# Supplementary Note: Sequential Mutations in a Three-Helix Minibinder Against CheX

The target is the chemotaxis protein CheX from Bacillaceae.

Target sequence: MREVKVESKHNFIVKESINGMIKSVMDIIPTETKVDSPSLIKKEFYKREMGVLIGLTGNLSGQVLIEGDKDAFNFIAQSMYGMALEGEMLESFIGELGNMISGNMITNISKKEISLDISPPTVIVGVSKFTAFENGIQLGVNLSENDKITIVLMIKEEAVV

Starting binder sequence: SDEYEIEIAYIFVETAIELGNENLIERAQKTVDYYEENKDKLSGEQLELLKEAKEMLEEYKKQ

This is the structural model for those sequences.
């Protein structure tokens, strides 16, 4: 049924990427997380104060952005390291968190015979506008009553591999 | 576009059930309820996906 109007292979890869990302977030972040229903972003969005951008290549092309406020990332750092981080230490942590979440995600989907590679993380400091993507899938990850990070999976229409 | 959003919601229901996580199940149910309340905006194909998603959640909850 789901294969009638949309390419079956592309939908399968997108589906498994979303599933793999949700599983990865829940596995990597040590505190209880509440993942919101995925939603589409069709034109533009603004990244909050801190973020990490990781490129995806292989059976799917695109980017993963993990973004949030400094306090949200420090909530995670406190859980993992027992202390808040600042400056370059926080930036380095955000890069490593991006690697852990994205790396675990591609490990999860490799079990479904989907092959992806990730780029080195690019940490982005400051509010930034993101545009010109074909499909943005947003996952809200609630860490506490007041702390949230957002993962945006920006997928290009299927590229020739 | 609109059909793609319903497919994403369907995927979320599948993920919630596969992981068996109560917070995900609760949020998946809220998503299904949202589309149910807005079903006058859905095509026949989208209504079938919504029906399947509802049935999956109902079946899960019987266990």
């Amino acid at each position: 049924m789901r294969e009638v109007k949309v390419e079956s292979k592309h939908n399968f890869i997108v589906k498994e990427s979303i599933n793999g990302m949700i599983k990865s977030v829940m596995d990597i972040i040590p505190t209880e997380t509440k993942v919101d229903s995925p939603s589409l972003i069709k034109k533009e969005f603004y990244k909050r104060e801190m973020g990490v951008l990781i490129g995806l290549t292989g059976n799917l092309s695109g980017q993963v952005l993990i973004e949030g406020d400094k306090d949200a990332f420090n909530f995670i750092a406190q859980s993992m390291y027992g202390m808040a981080l600042e400056g370059e230490m926080l930036e380095s942590f955000i890069g490593e968190l991006g690697n852990m979440i994205s790396g675990n995600m591609i490990t999860n989907i490799s079990k479904k015979e989907i092959s992806l590679d990730i780029s080195p993380p690019t940490v982005i400091v400051g509010v930034s506008k993101f545009t010109a993507f074909e499909n943005g899938i947003q996952l809200g990850v609630n860490l506490s009553e007041n702390d949230k990070i957002t993962i945006v999976l920006m997928i290009k229409e299927e590229a020739v591999v | 576009s609109d059909e793609y959003e319903i497919e994403i919601a369907y995927i979320f229901v599948e993920t919630a059930i596969e992981l068996g996580n109560e917070n995900l199940i609760e949020r998946a149910q809220k998503t299904v309820d949202y589309y149910e309340e807005n079903k006058d905006k859905l095509s026949g194909e989208q209504l079938e996906l919504l029906k399947e998603a509802k049935e999956m959640l109902e079946e899960y909850k019987k266990q």

All structures and binding outcomes below are computed from models, not measured, and each should be read as a prediction.

## 1. Y10W/F12I

The first mutant changes two aromatic residues in the binder's helix 1. As far as binding the target goes, Y10W/F12I is predicted to be detrimental, and the starting sequence remains the template. Neither the template nor the mutant has a reliably modelled position on CheX, so no contact explains the result. The two mutations also cannot be separated.

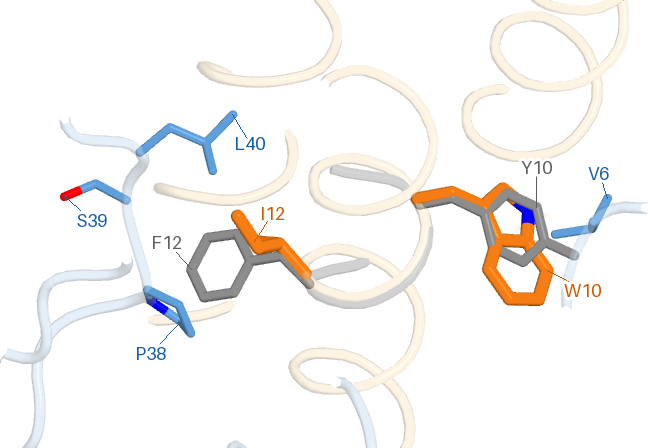
Close-up of Y10W/F12I with target residues Val6, Pro38, Ser39 and Leu40; old side chains are gray, new ones orange and target residues blue. These views use one predicted model apiece and draw its polar contacts as dashes; the description keeps to bonds found in a majority of the models.

## 2. L24V

This mutation shortens a hydrophobic side chain in helix 2 of the binder. Scoring of L24V against the target places it below the running best, so the predicted binding is worse and Leu24 stays. The placement on the target is again unreliable both before and after. Valine keeps the hydrophobic character but has less bulk, and lost bulk may contribute; the contacts cannot confirm it.

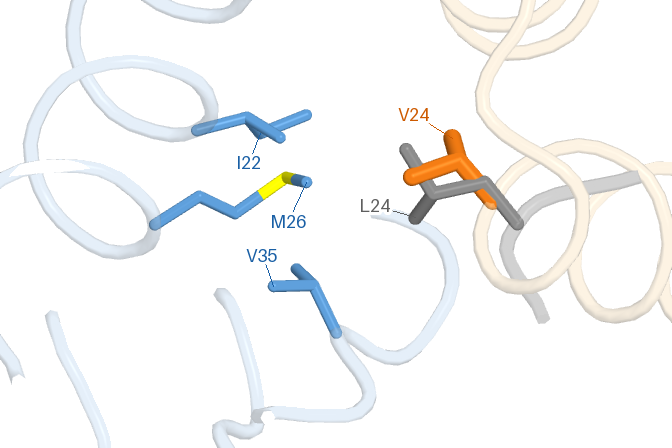
Close-up of L24V with target residues Ile22, Met26 and Val35.

## 3. I8S

Here a branched hydrophobic residue in helix 1 of the binder becomes a small polar one. There is reason to expect that I8S makes binding to the target weaker, and the template keeps Ile8. No dependable contacts exist for either version. The loss of hydrophobic surface is a plausible cause, though only an inference.

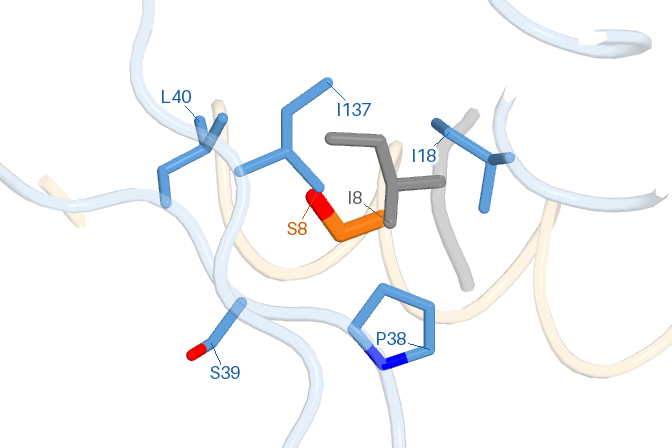
Close-up of I8S with target residues Ile18, Pro38, Ser39, Leu40 and Ile137.

## 4. F12N/E45Y

This mutant replaces the aromatic Phe12 in helix 1 with a polar amide, and the acidic Glu45 in helix 3 with an aromatic residue. For this binder, F12N/E45Y is predicted to be binding-neutral, and the template is unchanged. With no trustworthy pose on either side of the comparison, the result says little about what either position does at the interface.

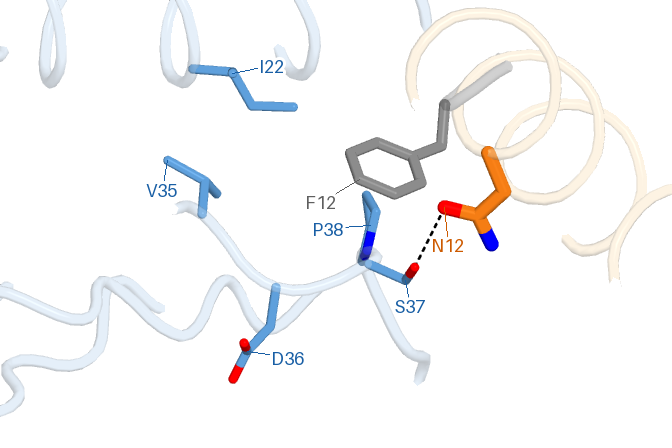
Close-up of F12N with target residues Ile22, Val35, Asp36, Ser37 and Pro38.

## 5. I8L

The mutation returns to position 8 in helix 1, exchanging one hydrophobic side chain for another of equal size but different branching. What happens to predicted binding with I8L is that it goes up, by a large margin, and the mutant becomes the template. The binder now has a confidently modelled position, in which Leu8 rests against Pro38, Ser39 and Leu40 of the target. Ile8 has no dependable contacts to compare. Leucine's shape may simply suit this largely nonpolar patch better.

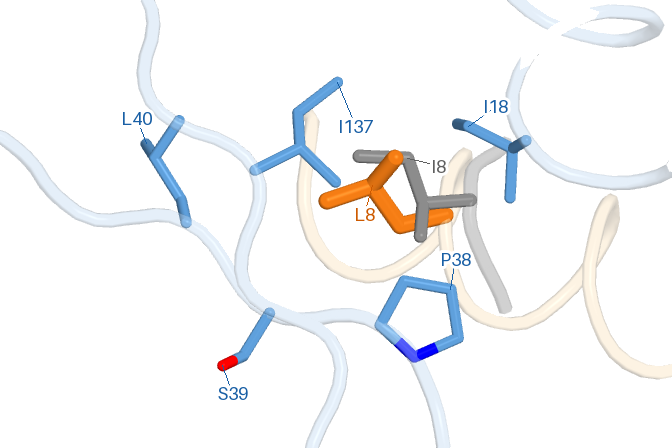
Close-up of I8L with target residues Ile18, Pro38, Ser39, Leu40 and Ile137.

## 6. D2Q/F12Y

Both mutations lie in helix 1: an acidic residue near the N-terminus becomes a neutral amide, and Phe12 gains a hydroxyl. When D2Q/F12Y is introduced, the modelled complex with the target is weaker, and the template stands. Asp2 makes only a marginal contact with the target's Lys42, and Gln2 makes none that persists. Tyr12 gains a hydrogen bond to the backbone of Val35 and stays against Asp36, Ser37 and Pro38, but loses Ile22. Contacts from the binder's Asn23, Leu24 and Arg27 also disappear. The pair leaves open which mutation is responsible.

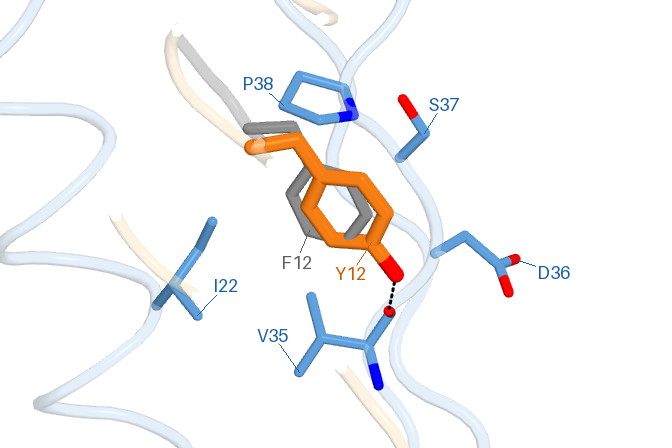
Close-up of F12Y with target residues Ile22, Val35, Asp36, Ser37 and Pro38.

## 7. E7F/R27T

This mutant places an aromatic ring at position 7 in helix 1 and shortens a basic residue in helix 2. As far as binding the target goes, E7F/R27T is predicted to be beneficial, and both mutations enter the template. Glu7 has no steady partner, whereas Phe7 lies against the target's Asn11. Arg27 gives up its contact with Lys34 and its salt bridge with Asp36, and Thr27 keeps only a contact with Asp36. The new contact at position 7 may outweigh that loss, but the two effects are not isolated.

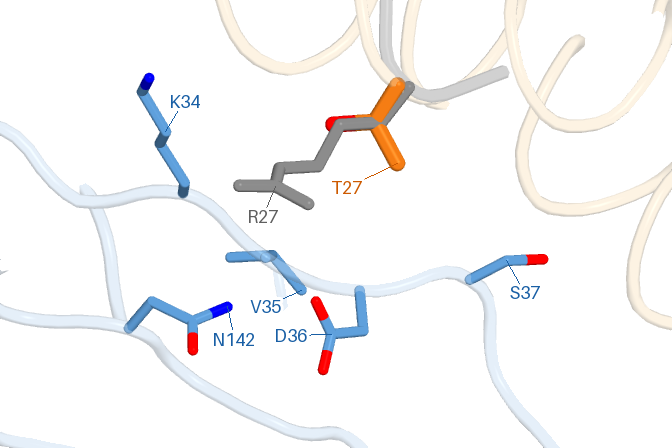
Close-up of R27T with target residues Lys34, Val35, Asp36, Ser37 and Asn142.

## 8. F12N

Position 12 is now tested alone, in a template with a defined pose. Scoring of F12N against the target places it far below the running best, and Phe12 is retained. Phe12 touches Ile22, Val35, Asp36, Ser37 and Pro38 of the target; with Asn12 the confident placement is lost. A small polar amide probably cannot replace the aromatic surface that covers this mixed patch.

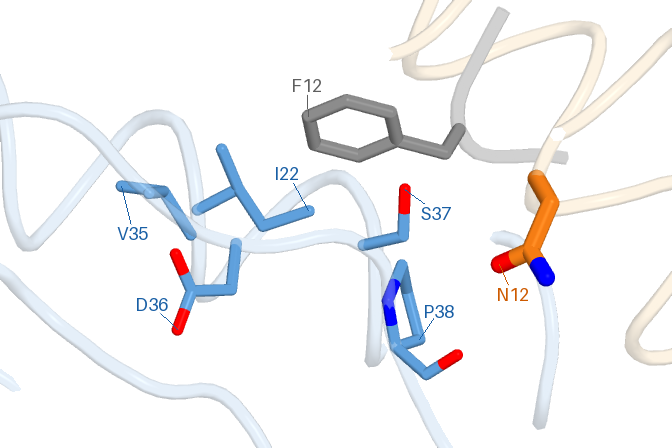
Close-up of F12N with target residues Ile22, Val35, Asp36, Ser37 and Pro38.

## 9. E3Q/E5R/L8F/I11M

Four helix 1 residues change together: two acids become neutral or basic, and two aliphatic side chains become larger or longer. There is reason to expect that E3Q/E5R/L8F/I11M makes binding to the target much weaker, so the template is kept. In the template, Glu5 hydrogen-bonds to the backbone of Leu40, Leu8 meets Pro38, Ser39 and Ile137, and Ile11 meets Lys15 and Ile18. Glu3 has no steady contact. The mutant has no dependable pose, and its loss cannot be assigned to one mutation.

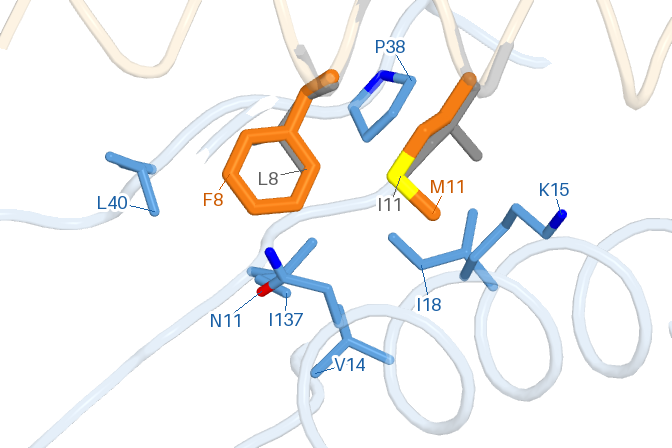
Close-up of L8F/I11M with target residues Asn11, Val14, Lys15, Ile18, Pro38, Leu40 and Ile137.

## 10. E3D/F7E/L8V/T27Q

This mutant shortens Glu3 and Leu8, restores the acid at position 7, and places a longer amide at position 27 in helix 2. For this binder, E3D/F7E/L8V/T27Q is predicted to hinder binding severely, and none of it is carried forward. The template's contacts from Phe7 to Asn11, from Leu8 to Pro38, Ser39 and Ile137, and from Thr27 to Asp36 have no reliable counterparts. Reduced hydrophobic surface at positions 7 and 8 may contribute, but the set does not isolate it.

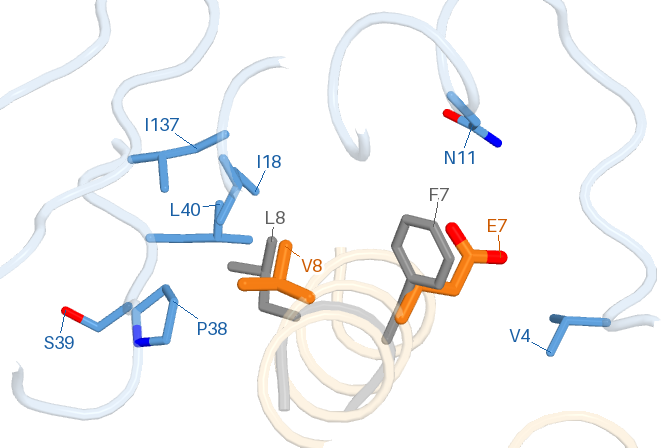
Close-up of F7E/L8V with target residues Val4, Asn11, Ile18, Pro38, Ser39, Leu40 and Ile137.

## 11. E5L/L8V/E45Q/L49Q

Two mutations fall in helix 1 and two in helix 3. What happens to predicted binding with E5L/L8V/E45Q/L49Q is that it goes down sharply, and the template remains. Leu5 cannot make the side-chain hydrogen bond that Glu5 makes to the backbone of Leu40, and Val8 is smaller than Leu8. Glu45 and Leu49 have no steady target contact beforehand. The confident pose disappears, with the individual contributions unresolved.

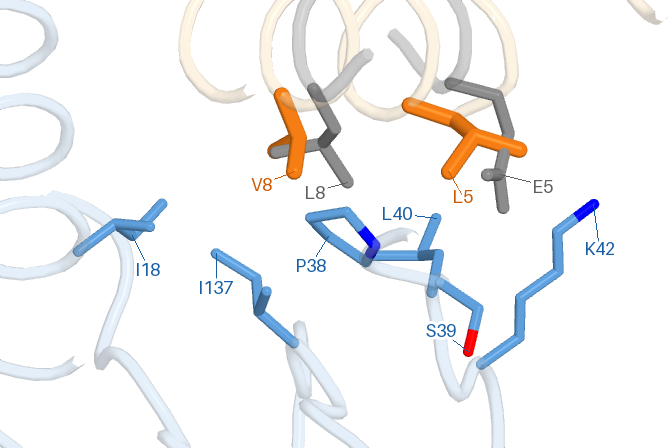
Close-up of E5L/L8V with target residues Ile18, Pro38, Ser39, Leu40, Lys42 and Ile137.

## 12. F7L

This single mutation in helix 1 swaps an aromatic side chain for an aliphatic one. When F7L is introduced, the modelled complex with the target is weaker, and Phe7 stays. Phe7 lies against the target's Asn11, while Leu7 holds no steady contact. The smaller, non-aromatic side chain probably offers too little surface here.

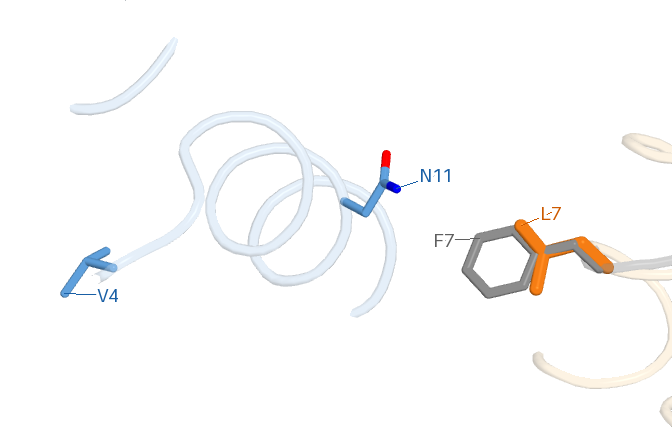
Close-up of F7L with target residues Val4 and Asn11.

## 13. Y4D/E5R/E18V/L19Y

All four mutations are in helix 1, altering charge at three positions and adding a phenol at the fourth. As far as binding the target goes, Y4D/E5R/E18V/L19Y is predicted to be strongly detrimental, and the template is unchanged. Asp4 gains a salt bridge with Lys42, and Tyr19 reaches Ile22 and Met26 and hydrogen-bonds to the backbone of Lys23. Against this, Arg5 loses the contacts with Leu40, and the whole pose shifts, removing contacts from the binder's Phe12, Asn23 and Leu24. The new local contacts evidently do not compensate in the model.

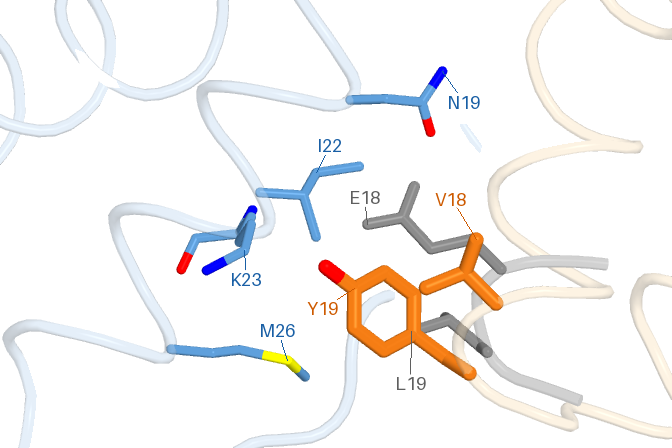
Close-up of E18V/L19Y with target residues Asn19, Ile22, Lys23 and Met26.

## 14. I11V/F12Y/L19I/N21K

Three mutations adjust helix 1, and the fourth puts a basic residue in the loop that follows it. Scoring of I11V/F12Y/L19I/N21K against the target places it above the running best, and this predicted gain makes all four part of the template. Val11 keeps the contacts with Lys15 and Ile18. Tyr12 keeps all of Phe12's contacts and adds a hydrogen bond to the backbone of Val35. Ile19 touches Met26 as well as Lys23, and Lys21 still touches Met26. Elsewhere, Tyr4 hydrogen-bonds to His10 and Glu18 to Asn19, while Leu24 and Thr27 lose contacts. The added polar bonds may help, but no single mutation can claim the gain.

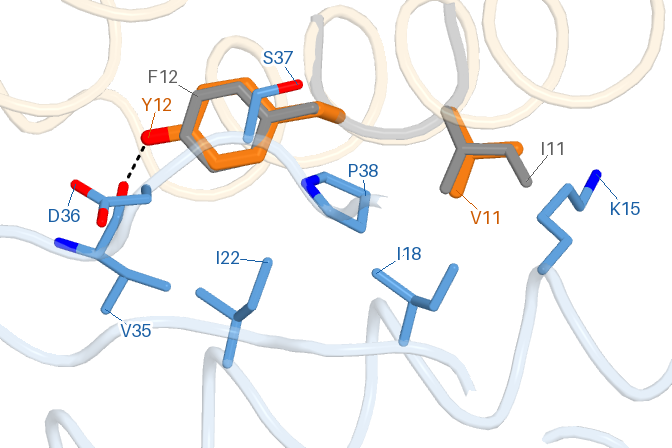
Close-up of I11V/F12Y with target residues Lys15, Ile18, Ile22, Val35, Asp36, Ser37 and Pro38.

## 15. L49Y

This mutation puts an aromatic residue in helix 3, at the edge of the interface. There is reason to expect that L49Y makes binding to the target neither stronger nor weaker, and the template keeps Leu49. Leu49 rests on the target's Lys5; Tyr49 only grazes Asn11, and Phe7 loses its contact with Val6. These losses appear to matter little to the prediction.

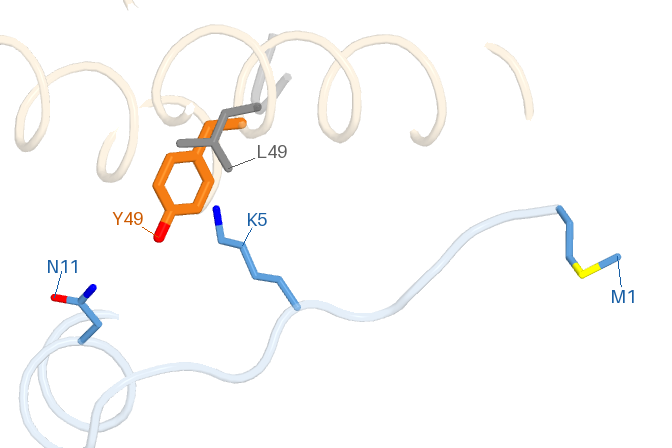
Close-up of L49Y with target residues Met1, Lys5 and Asn11.

## 16. S1A/E18T/L24I/E52R

The mutations are spread across the N-terminus and all three helices. For this binder, S1A/E18T/L24I/E52R is predicted to hinder binding strongly, and the template stands. Glu18 has a hydrogen bond to Asn19 and a salt bridge with Lys23; Thr18, which carries no charge, keeps neither. Ile24 has a poorer contact with Met26 than Leu24 does. Positions 1 and 52 show no change in contact. Losing the charge at position 18 is a likely contributor, not a proven one.

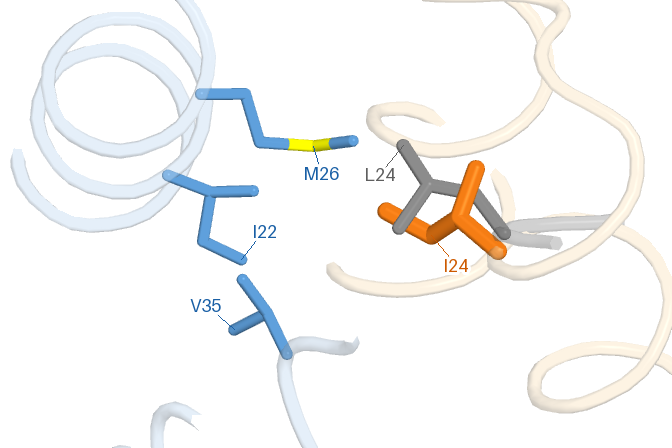
Close-up of L24I with target residues Ile22, Met26 and Val35.

## 17. I19F

A single mutation places a bulky aromatic ring near the end of helix 1. What happens to predicted binding with I19F is that it goes down by a large margin, and Ile19 is retained. Phe19 keeps the contacts with Lys23 and Met26 and even adds Ile22, while Glu18 no longer rests against Lys23, though its polar bonds remain. The contacts do not account for so large a drop.

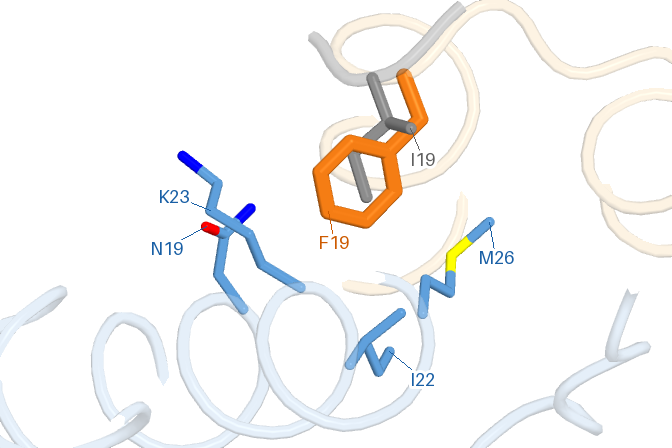
Close-up of I19F with target residues Asn19, Ile22, Lys23 and Met26.

## Final design

The best design is the template established by mutant 14. It carries E7F, I8L, I11V, F12Y, L19I, N21K and R27T, and is predicted to bind far better than the starting sequence.

Final binder sequence: SDEYEIFLAYVYVETAIEIGKENLIETAQKTVDYYEENKDKLSGEQLELLKEAKEMLEEYKKQ

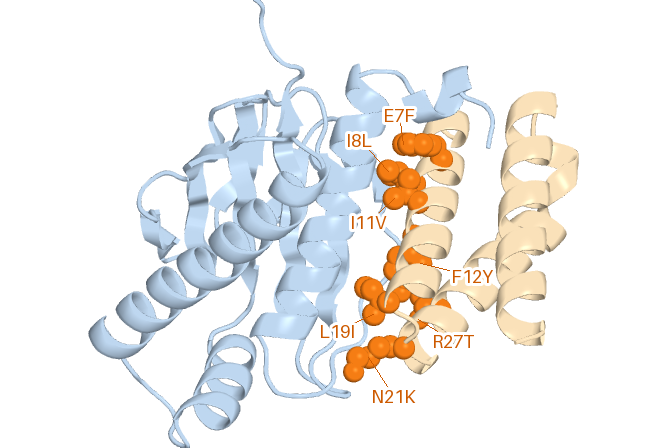
The whole final complex, with the target in pale blue, the binder in pale orange and side chains that differ from the start as orange spheres.

## What this target favors in a binder

The predictions favor a helix 1 that carries most of the interface. Position 8 wants leucine against Pro38, Ser39, Leu40 and Ile137: serine is worse alone, and valine and phenylalanine appear only in failing combinations. Position 12 wants an aromatic ring over Ile22 and the Val35 to Pro38 stretch. Asparagine fails there once the pose is defined, while tyrosine's record is mixed, losing in one combination and winning in another. Position 7 favors phenylalanine over leucine, beside Val6 and Asn11.

Glu5, bonded to the backbone of Leu40, and Glu18, paired with Lys23, are best kept acidic, although their replacements were tested only in groups. Position 19 favors a compact aliphatic residue; phenylalanine is costly alone, and tyrosine falls within a failing group. Position 11 accepts valine or isoleucine against Lys15 and Ile18. In helix 2, leucine at position 24 is the safer choice, and Asn23 contributes hydrogen bonds to Glu32 and Thr33. Position 49 tolerates tyrosine.

The main things to avoid are small polar side chains at positions 8 and 12, and extra bulk at position 19, even where it appears to add contacts.